Biochemist: The target is a DUF4160 domain-containing protein from Cytophagales: MPTVLYVNGYRFFFWMNEHEPIHIHVEKGKCHARIVLVPDIVVSYNHGFKRNEMRTIMDIIICNYEKIIQSWHNAFNK

The starting antibody Fv is: VH: QVQLVQSGAEVKKPGASVKVSCKASGYGVSFLGPHWVRQAPGQGLEWMGYISRNGSYIKYNEKFKGKATMTSDTSASTAYMELSSLRSDDTAVYYCARNMLESNSLAYWGQGTTVTVSS VL: DIVMTQSPSTLSASVGDRVTITCKASQSVGYSLAWYQQKPGKAPKLLISDADDLESGVPSRFSGSGSGTEFTLTISSLQPDDFATYFCQQYDYLPYTFGQGTKLEIK

Predicted complex (target, then binder):
């Protein structure tokens, strides 16, 4: 599973994925979340992250959105 | 803050259709589309579905497939829900509601649109 | 669909009382549970997200707890403004589902 970003202890990575929609996983310690990226940014699930942590996660995703989307296409050949 | 303003109350006959609008304004509106929730008189709340901001991704509660059609006009920041083949048990208040990016709980609600179906 | 069962259906209490409303999910929803307050003729108001996270502007007498299948909403000292119907809602699995509601009557 390729790491896309590592910021402030948050590891953002893709899971092996053969279906839509485009999404990204984030983990820190024992916390884990999955966020759908297209067409809207939506929390698919959140196990353990508090609201302020989720806000930080979303800010990181928004700031890096185009790079994350490009990394997805590069990793999965579209 | 996000504000959701819905279209006014409607009275319809059985067999007709109705289209409810939900106009969004405020900070953060450009990222998310709304959820639709109904409340029949004296009853609880039912989640009807979600439509993305640009209208290209729609999830319906299976209970409302074929009854409800959700659309979006991104340039007007307005979502629509059309109810077809109205029956008396479609009488309800219909809300649009929106979550914040960090949680799928429904933080912002429209004022509700009352749809009354009577012969 | 995940069934959300609230208890009690109706609760009568006096100003100053501590009240507790419970919500049980038919399967685990993790922390993905919200509590709403609704007054007659008004849209629901979000009180608590993610089981225990109090929304900005909501009085601190409101609190939530629980995870998985059992959740509680507590009002530590009931005020006249708290007369309303309360709903829980899960948002872990589609379709999102609400409890049937608890009507809180003061007196």
């Amino acid at each position: 599973m390729p790491t896309v970003l590592y910021v402030n202890g948050y590891r953002f990575f893709f899971w092996m994925n053969e279906h839509e929609p485009i999404h990204i996983h984030v983990e820190k310690g024992k916390c884990h979340a999955r966020i759908v990226l297209v067409p809207d940014i939506v929390v698919s699930y959140n196990h353990g992250f508090k609201r302020n942590e989720m806000r930080t996660i979303m800010d990181i995703i928004i700031c890096n959105y185009e790079k994350i989307i490009q990394s997805w296409h590069n990793a999965f050949n579209k | 803050q996000v504000q959701l303003v819905q279209s006014g109350a409607e009275v319809k006959k059985p067999g007709a259709s109705v289209k409810v609008s939900c106009k969004a304004s405020g900070y953060g509106v450009s990222f998310l589309g709304p959820h639709w929730v109904r409340q029949a008189p004296g009853q609880g709340l039912e989640w009807m579905g979600y439509i993305s901001r640009n209208g290209s991704y729609i999830k319906y509660n299976e209970k409302f497939k074929g009854k409800a059609t959700m659309t979006s006009d991104t340039s007007a920041s307005t979502a629509y829900m059309e109810l077809s083949s109205l029956r008396s048990d479609d009488t309800a208040v219909y809300y649009c509601a929106r979550n914040m990016l960090e949680s799928n709980s429904l933080a912002y609600w429209g004022q509700g649109t009352t749809v009354t179906v009577s012969s | 669909d995940i069934v959300m069962t609230q208890s009690p259906s109706t609760l009568s209490a006096s100003v100053g009382d501590r009240v507790t409303i419970t919500c049980k999910a038919s399967q685990s929803v993790g922390y993905s549970l919200a509590w709403y307050q609704q007054k007659p003729g008004k849209a629901p108001k979000l009180l608590i997200s993610d089981a225990d996270d109090l929304e900005s502007g909501v009085p601190s007498r409101f609190s939530g707890s629980g995870s998985g299948t059992e959740f509680t909403l507590t009002i530590s000292s009931l005020q006249p403004d708290d007369f309303a119907t309360y709903f829980c809602q899960q948002y872990d699995y589609l379709p999102y589902t609400f409890g049937q509601g608890t009507k809180l009557e003061i007196k």

All structures and binding effects discussed here are computed, not measured.

With H: and L: marking the sequentially numbered heavy and light chains, and target residues unprefixed, what do H:Glu102Trp, H:Asn104Ile, L:Ser49Glu and L:Asp52Gly do together?

Structural biologist: Originally, H:Glu102 lies against Arg51 and Met54 and pairs with Arg55, H:Asn104 hydrogen-bonds to the Val43 backbone, L:Ser49 grazes Arg51, and L:Asp52 pairs with Lys50. The variant is predicted to bind more weakly, so the start remains our baseline. No reliable pose emerges, but losing those salt bridges may contribute.

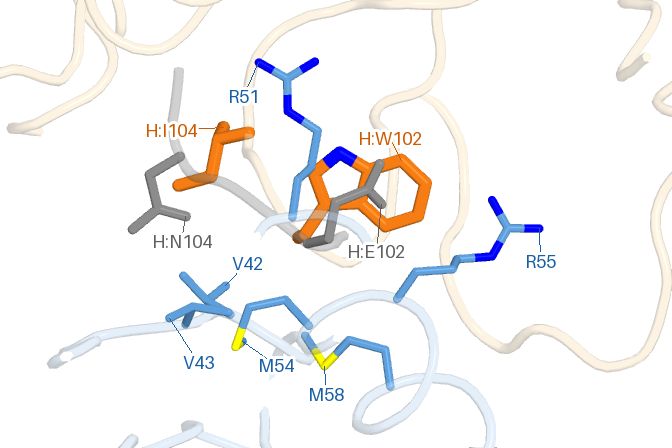
H:Glu102Trp and H:Asn104Ile near Val43, Arg51, Met54 and Arg55, with old side chains gray, new ones orange and target residues blue. Dashes in these pictures mark polar contacts in a single prediction; a bond that most other predictions lack is treated as absent in the text.

Biochemist: What about H:Phe31Tyr, H:Tyr50Leu, H:Ser56Asp and H:Tyr57Asn?

Structural biologist: H:Phe31 contacts Ile62, H:Tyr50 hydrogen-bonds to Asp40, and H:Tyr57 rests on Pro39, which H:Ser56 brushes. This set is expected to reduce affinity. Its placement is uncertain, and no single substitution can be blamed.

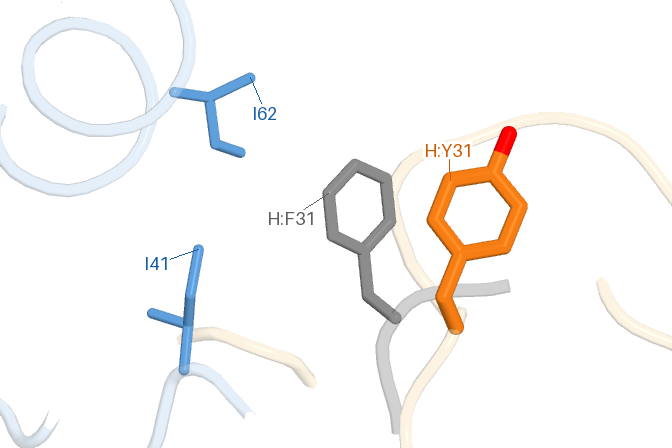
H:Phe31Tyr beside Ile41 and Ile62.

Biochemist: And H:Tyr57Glu alone?

Structural biologist: This replaces the CDR-H2 ring lying on Pro39. The variant is predicted to bind more tightly and becomes the baseline. Glutamate keeps the same contact, so a ring seems unnecessary, though the contacts don't explain the gain.

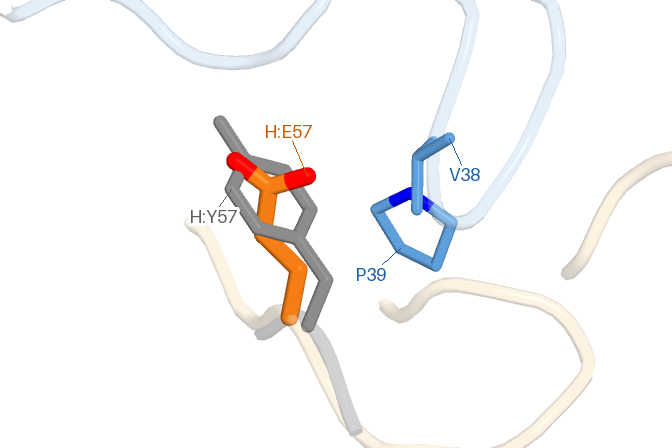
H:Tyr57Glu beside Val38 and Pro39.

Biochemist: How does L:Asp53Tyr fare?

Structural biologist: The aspartate, in CDR-L2, sits against Arg51. Tyrosine is expected to enhance affinity and is carried forward. It also meets Arg51, perhaps offering a broader surface for arginine's flat, charged group.

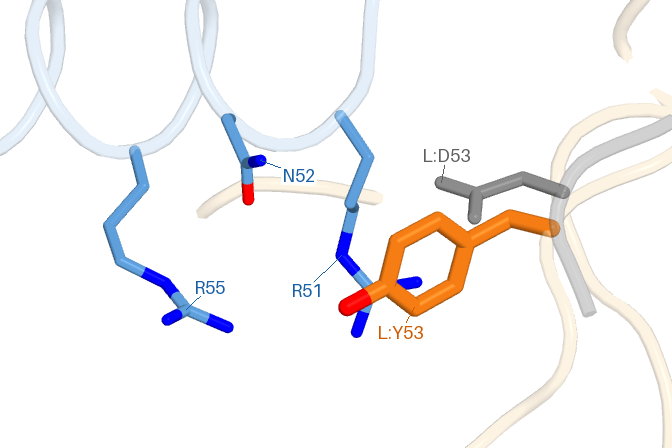
L:Asp53Tyr with Arg51, Asn52 and Arg55.

Biochemist: The next round combines H:Tyr50Gly, H:Arg53Thr, L:Asp50Leu and L:Tyr53Leu. What happens?

Structural biologist: H:Tyr50 and the H:Arg53 backbone hydrogen-bond to Asp40, while L:Tyr53 and, faintly, L:Asp50 touch Arg51. The combination is far inferior by the score. It has no dependable pose, possibly because both patches are disturbed at once.

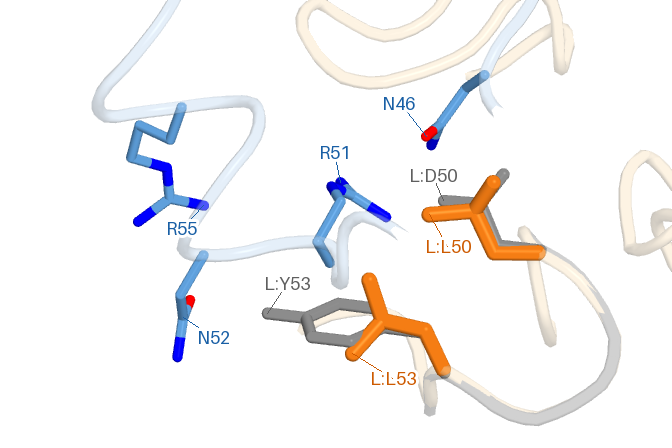
L:Asp50Leu and L:Tyr53Leu near Asn46 and Arg51, overlaid on the baseline pose.

Biochemist: What does L:Tyr53Met do?

Structural biologist: It removes the ring next to Arg51 and is predicted to destabilize the complex. Methionine still reaches Arg51, but a flexible chain probably matches it less well.

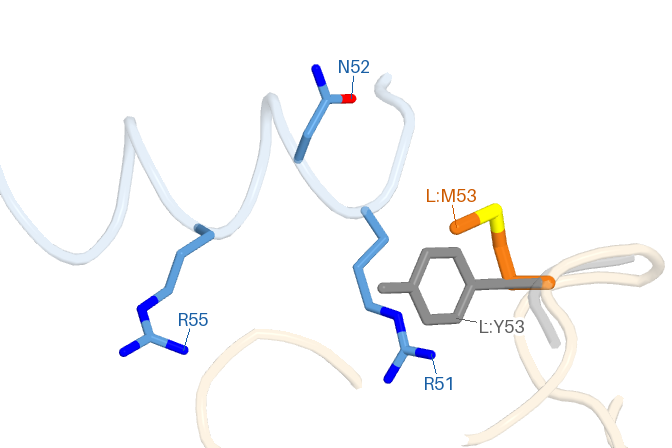
L:Tyr53Met with Arg51, Asn52 and Arg55.

Biochemist: And L:Tyr53Leu by itself?

Structural biologist: Compared with tyrosine against Arg51, leucine is expected to reduce affinity. The contact survives, suggesting that hydrophobic bulk cannot replace an aromatic face's attraction to a cation.

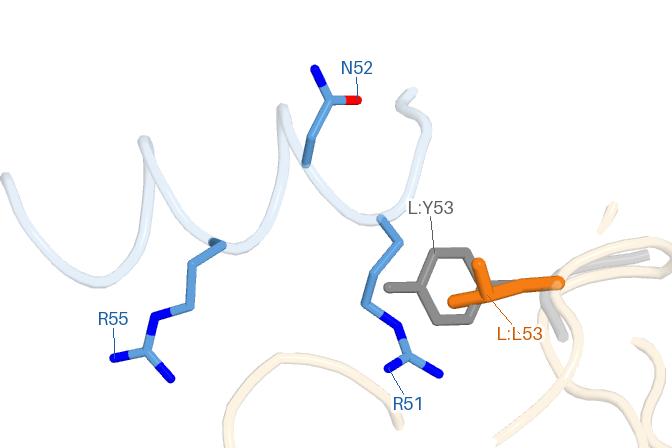
L:Tyr53Leu with Arg51, Asn52 and Arg55.

Biochemist: What about L:Ser49Tyr, in the framework?

Structural biologist: In the current baseline, this serine hydrogen-bonds to Arg51. The variant is predicted to bind far more weakly. Tyrosine both bonds to and presses against Arg51, but H:Met100 loses contact with Arg51, and H:Leu101 with Ile41. The extra bulk may displace CDR-H3.

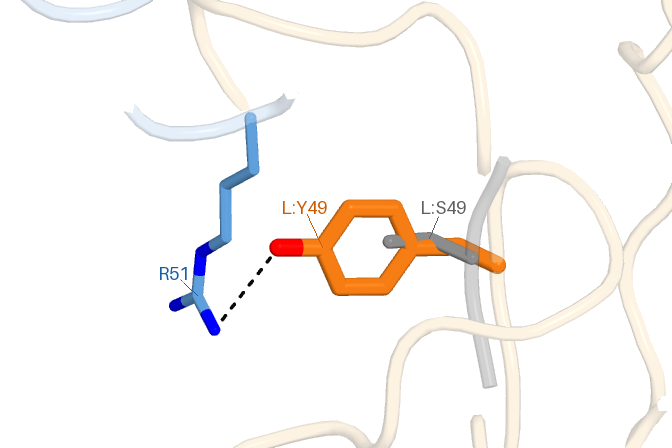
L:Ser49Tyr beside Arg51.

Biochemist: And L:Tyr53Lys?

Structural biologist: Trading the ring on Arg51 for lysine is predicted to destabilize the complex greatly. The geometry is unresolved, but repulsion between positive charges could explain why it fares worse than methionine or leucine.

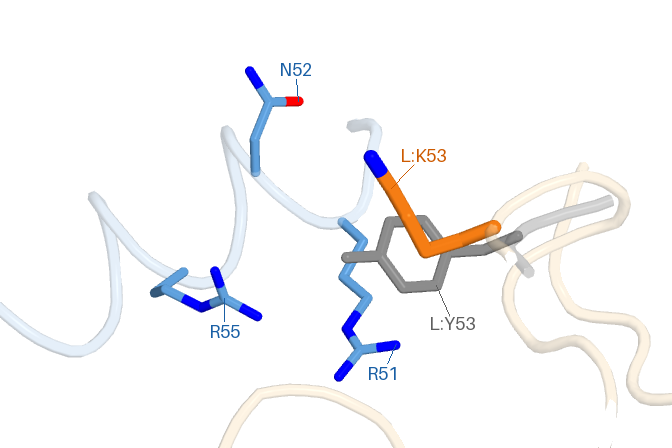
L:Tyr53Lys with Arg51, Asn52 and Arg55.

Biochemist: How do H:Leu32Ile, H:Tyr50Phe, H:Arg53Asn and H:Asn54Asp fare together?

Structural biologist: H:Leu32 skims Asp40, Ile41 and Val42, H:Tyr50 and the H:Arg53 backbone bond to Asp40, and H:Asn54 grazes Pro39. The result is inferior by the score. H:Asn53 keeps the backbone bond and H:Asp54 still grazes Pro39, but H:Ile32 and H:Phe50 make no lasting contact. Losing the hydroxyl or adding negative charge near Asp40 might be responsible.

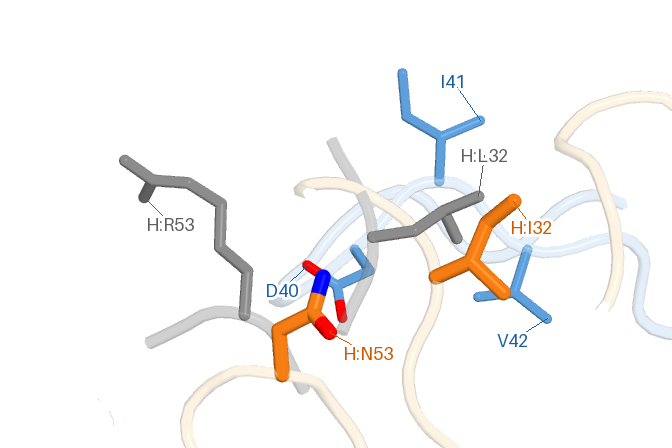
H:Leu32Ile and H:Arg53Asn near Asp40, Ile41 and Val42.

Biochemist: What of H:Phe31Arg, H:Leu32Tyr, H:Gly33Asn and H:Asn54Ser?

Structural biologist: H:Phe31 nestles against Ile41 and Ile62, the H:Gly33 backbone bonds to Asp40, and the other two make the light contacts just described. Predicted affinity is about unchanged, so the baseline stays. The pose shifts: H:Asn33 bonds to the Ile41 backbone, and H:Ser52 and H:Ser54 to Asp40. However, H:Arg31 only brushes Ile62, H:Tyr32 disengages, and H:Tyr50 and H:Arg53 lose their Asp40 bonds. Gains and losses seem to cancel.

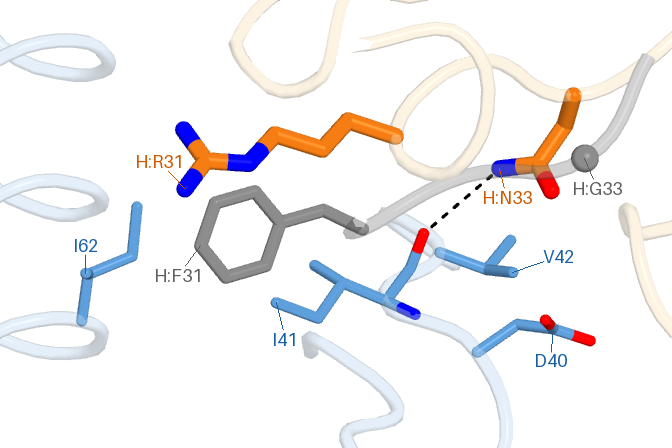
H:Phe31Arg and H:Gly33Asn near Asp40, Ile41 and Ile62.

Biochemist: And H:Leu32Trp, H:Gly33His, H:Ser52Lys and H:Glu57Phe?

Structural biologist: The first two positions adjoin Asp40, while H:Ser52 and H:Glu57 lean on Pro39. These substitutions are expected to reduce affinity sharply. There is no trustworthy pose, but every side chain grows, so crowding is plausible.

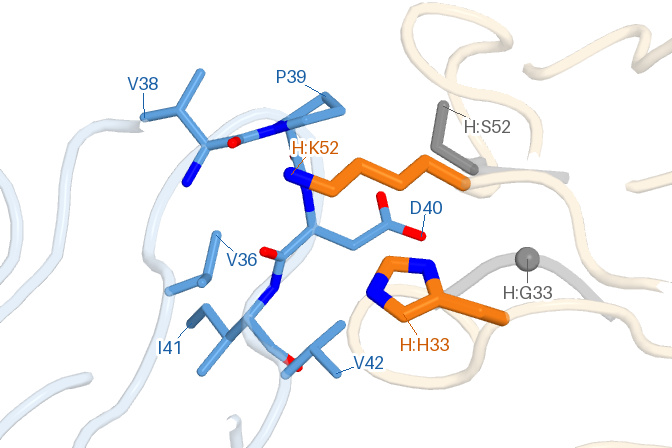
H:Ser52Lys and H:Gly33His near Pro39 and Asp40, overlaid on the baseline pose.

Biochemist: What comes of H:Ser30Gly, H:Leu32Ile, H:Asn99Leu and L:Asp52Thr?

Structural biologist: H:Leu32 skims Asp40 through Val42, and the others, now including L:Asp52, have no persistent target contact. This variant is predicted to bind far more tightly and becomes the baseline. Of the new residues, only H:Ile32 engages the target, at Asp40. Elsewhere, H:Tyr27 settles against Arg55 and hydrogen-bonds to it and Asp59, while the H:Tyr50 bond to Asp40 and a salt bridge from H:Glu102 to Arg51 disappear. The loops may have rearranged, but no substitution earns individual credit; H:Leu32Ile also appears in an earlier, inferior set.

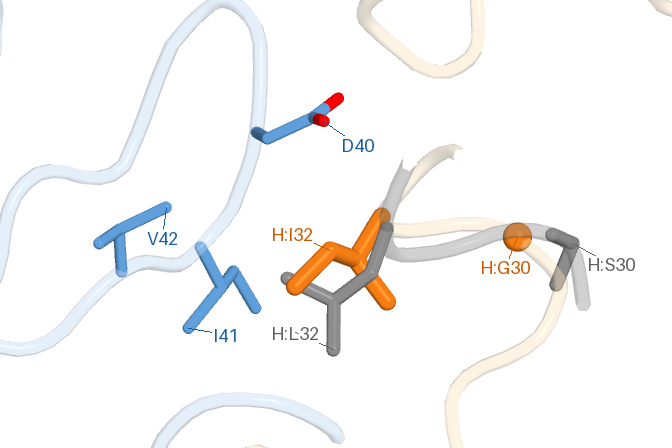
H:Leu32Ile and H:Ser30Gly with Asp40, Ile41 and Val42.

Biochemist: How about H:Ser52Gly, H:Arg53His, H:Glu102Gly and H:Ser103Phe?

Structural biologist: H:Ser52 meets Pro39, the H:Arg53 backbone bonds to Asp40, H:Glu102 spans Arg51, Met54 and Arg55, and H:Ser103 grazes Val43 and Arg51. The set is predicted to destabilize the complex severely. H:Phe103 takes over contact with Arg51 and Met54, and H:His53 adds a backbone bond to Pro39. Yet the Arg55 salt bridge vanishes, H:Tyr27 leaves Arg55, and H:Met100 leaves Arg51. Releasing the arginines probably outweighs the additions.

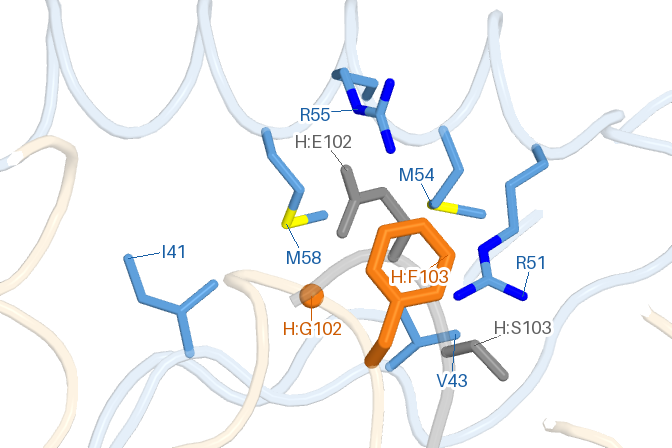
H:Glu102Gly and H:Ser103Phe near Arg51, Met54 and Arg55.

Biochemist: And H:Arg53His alone?

Structural biologist: The arginine bonds to Asp40 through its backbone. Histidine is about equal by the score and is not adopted. It keeps that bond, which needs no particular side chain, and adds one to the Pro39 backbone. The previous round's loss therefore likely involves the other substitutions.

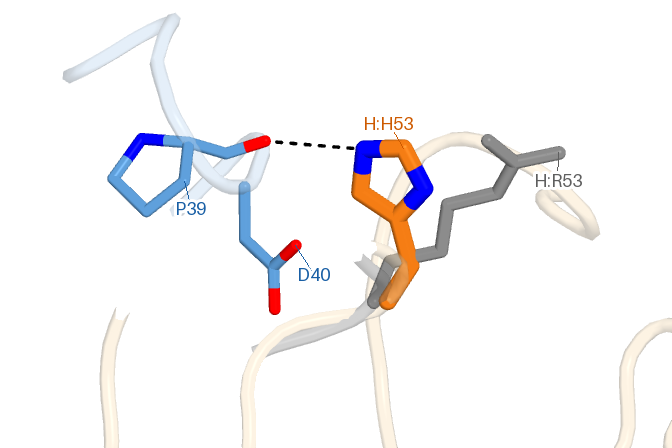
H:Arg53His beside Pro39 and Asp40.

Biochemist: What do H:Ile32Val, H:Ile51Tyr, H:Glu102Gln and L:Glu55Trp do?

Structural biologist: H:Ile32 and, marginally, H:Ile51 touch Asp40, while H:Glu102 pairs with Arg55 and L:Glu55 with Arg51. The variant is predicted to bind much more weakly. Its pose is uncertain, though removing both negative charges is a reasonable suspect.

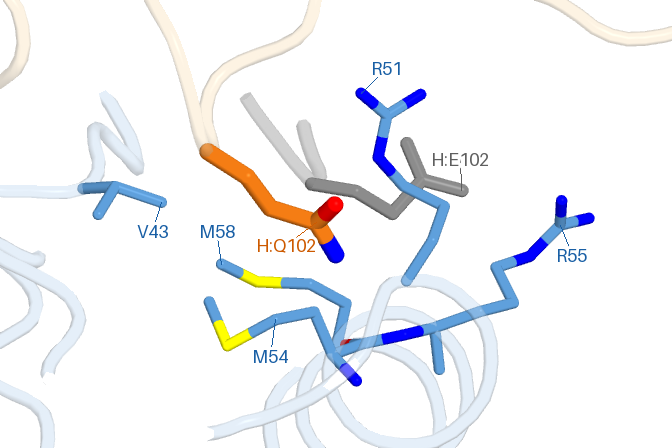
H:Glu102Gln near Arg51, Met54 and Arg55, overlaid on the baseline pose.

Biochemist: Which design is best overall?

Structural biologist: The one carrying H:Ser30Gly, H:Leu32Ile, H:Tyr57Glu, H:Asn99Leu, L:Asp52Thr and L:Asp53Tyr. It has a confidently modelled interface and is predicted to bind far more tightly than the start: VH: QVQLVQSGAEVKKPGASVKVSCKASGYGVGFIGPHWVRQAPGQGLEWMGYISRNGSEIKYNEKFKGKATMTSDTSASTAYMELSSLRSDDTAVYYCARLMLESNSLAYWGQGTTVTVSS VL: DIVMTQSPSTLSASVGDRVTITCKASQSVGYSLAWYQQKPGKAPKLLISDATYLESGVPSRFSGSGSGTEFTLTISSLQPDDFATYFCQQYDYLPYTFGQGTKLEIK

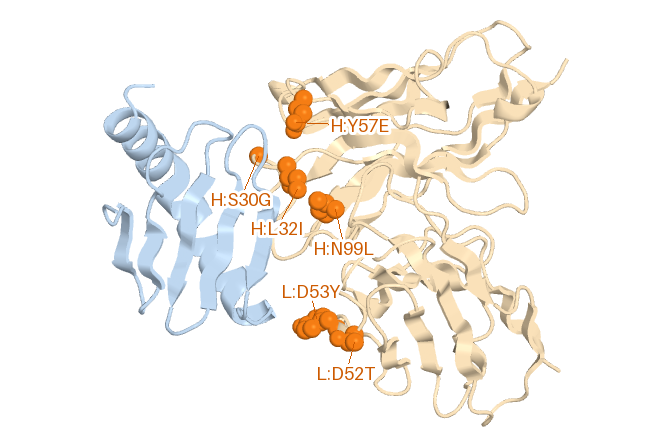
The whole final complex, with the target pale blue, the binder pale orange and substituted side chains as orange spheres.

Biochemist: So what does this target want from a binder?

Structural biologist: The predictions favor acids and aromatic rings around its arginines: L:Asp50, L:Glu55 and L:Tyr53 at Arg51, supported by H:Met100 and a small L:Ser49, with H:Glu102 and H:Tyr27 at Arg55. Hydrophobic H:Phe31 and H:Leu101 together cover Ile41, Met58, Ile62 and Tyr65. Along Pro39 to Val43, H:Ile32, H:Ser52 and H:Glu57 supply packing, while H:Asn104 and the backbones of H:Phe31, H:Gly33 and H:Arg53 supply hydrogen bonds.

They disfavor aliphatic or positive replacements for L:Tyr53 and a bulky ring in place of L:Ser49. On evidence from combined substitutions only, they also argue against removing the charge of H:Glu102 or crowding Pro39 and Asp40.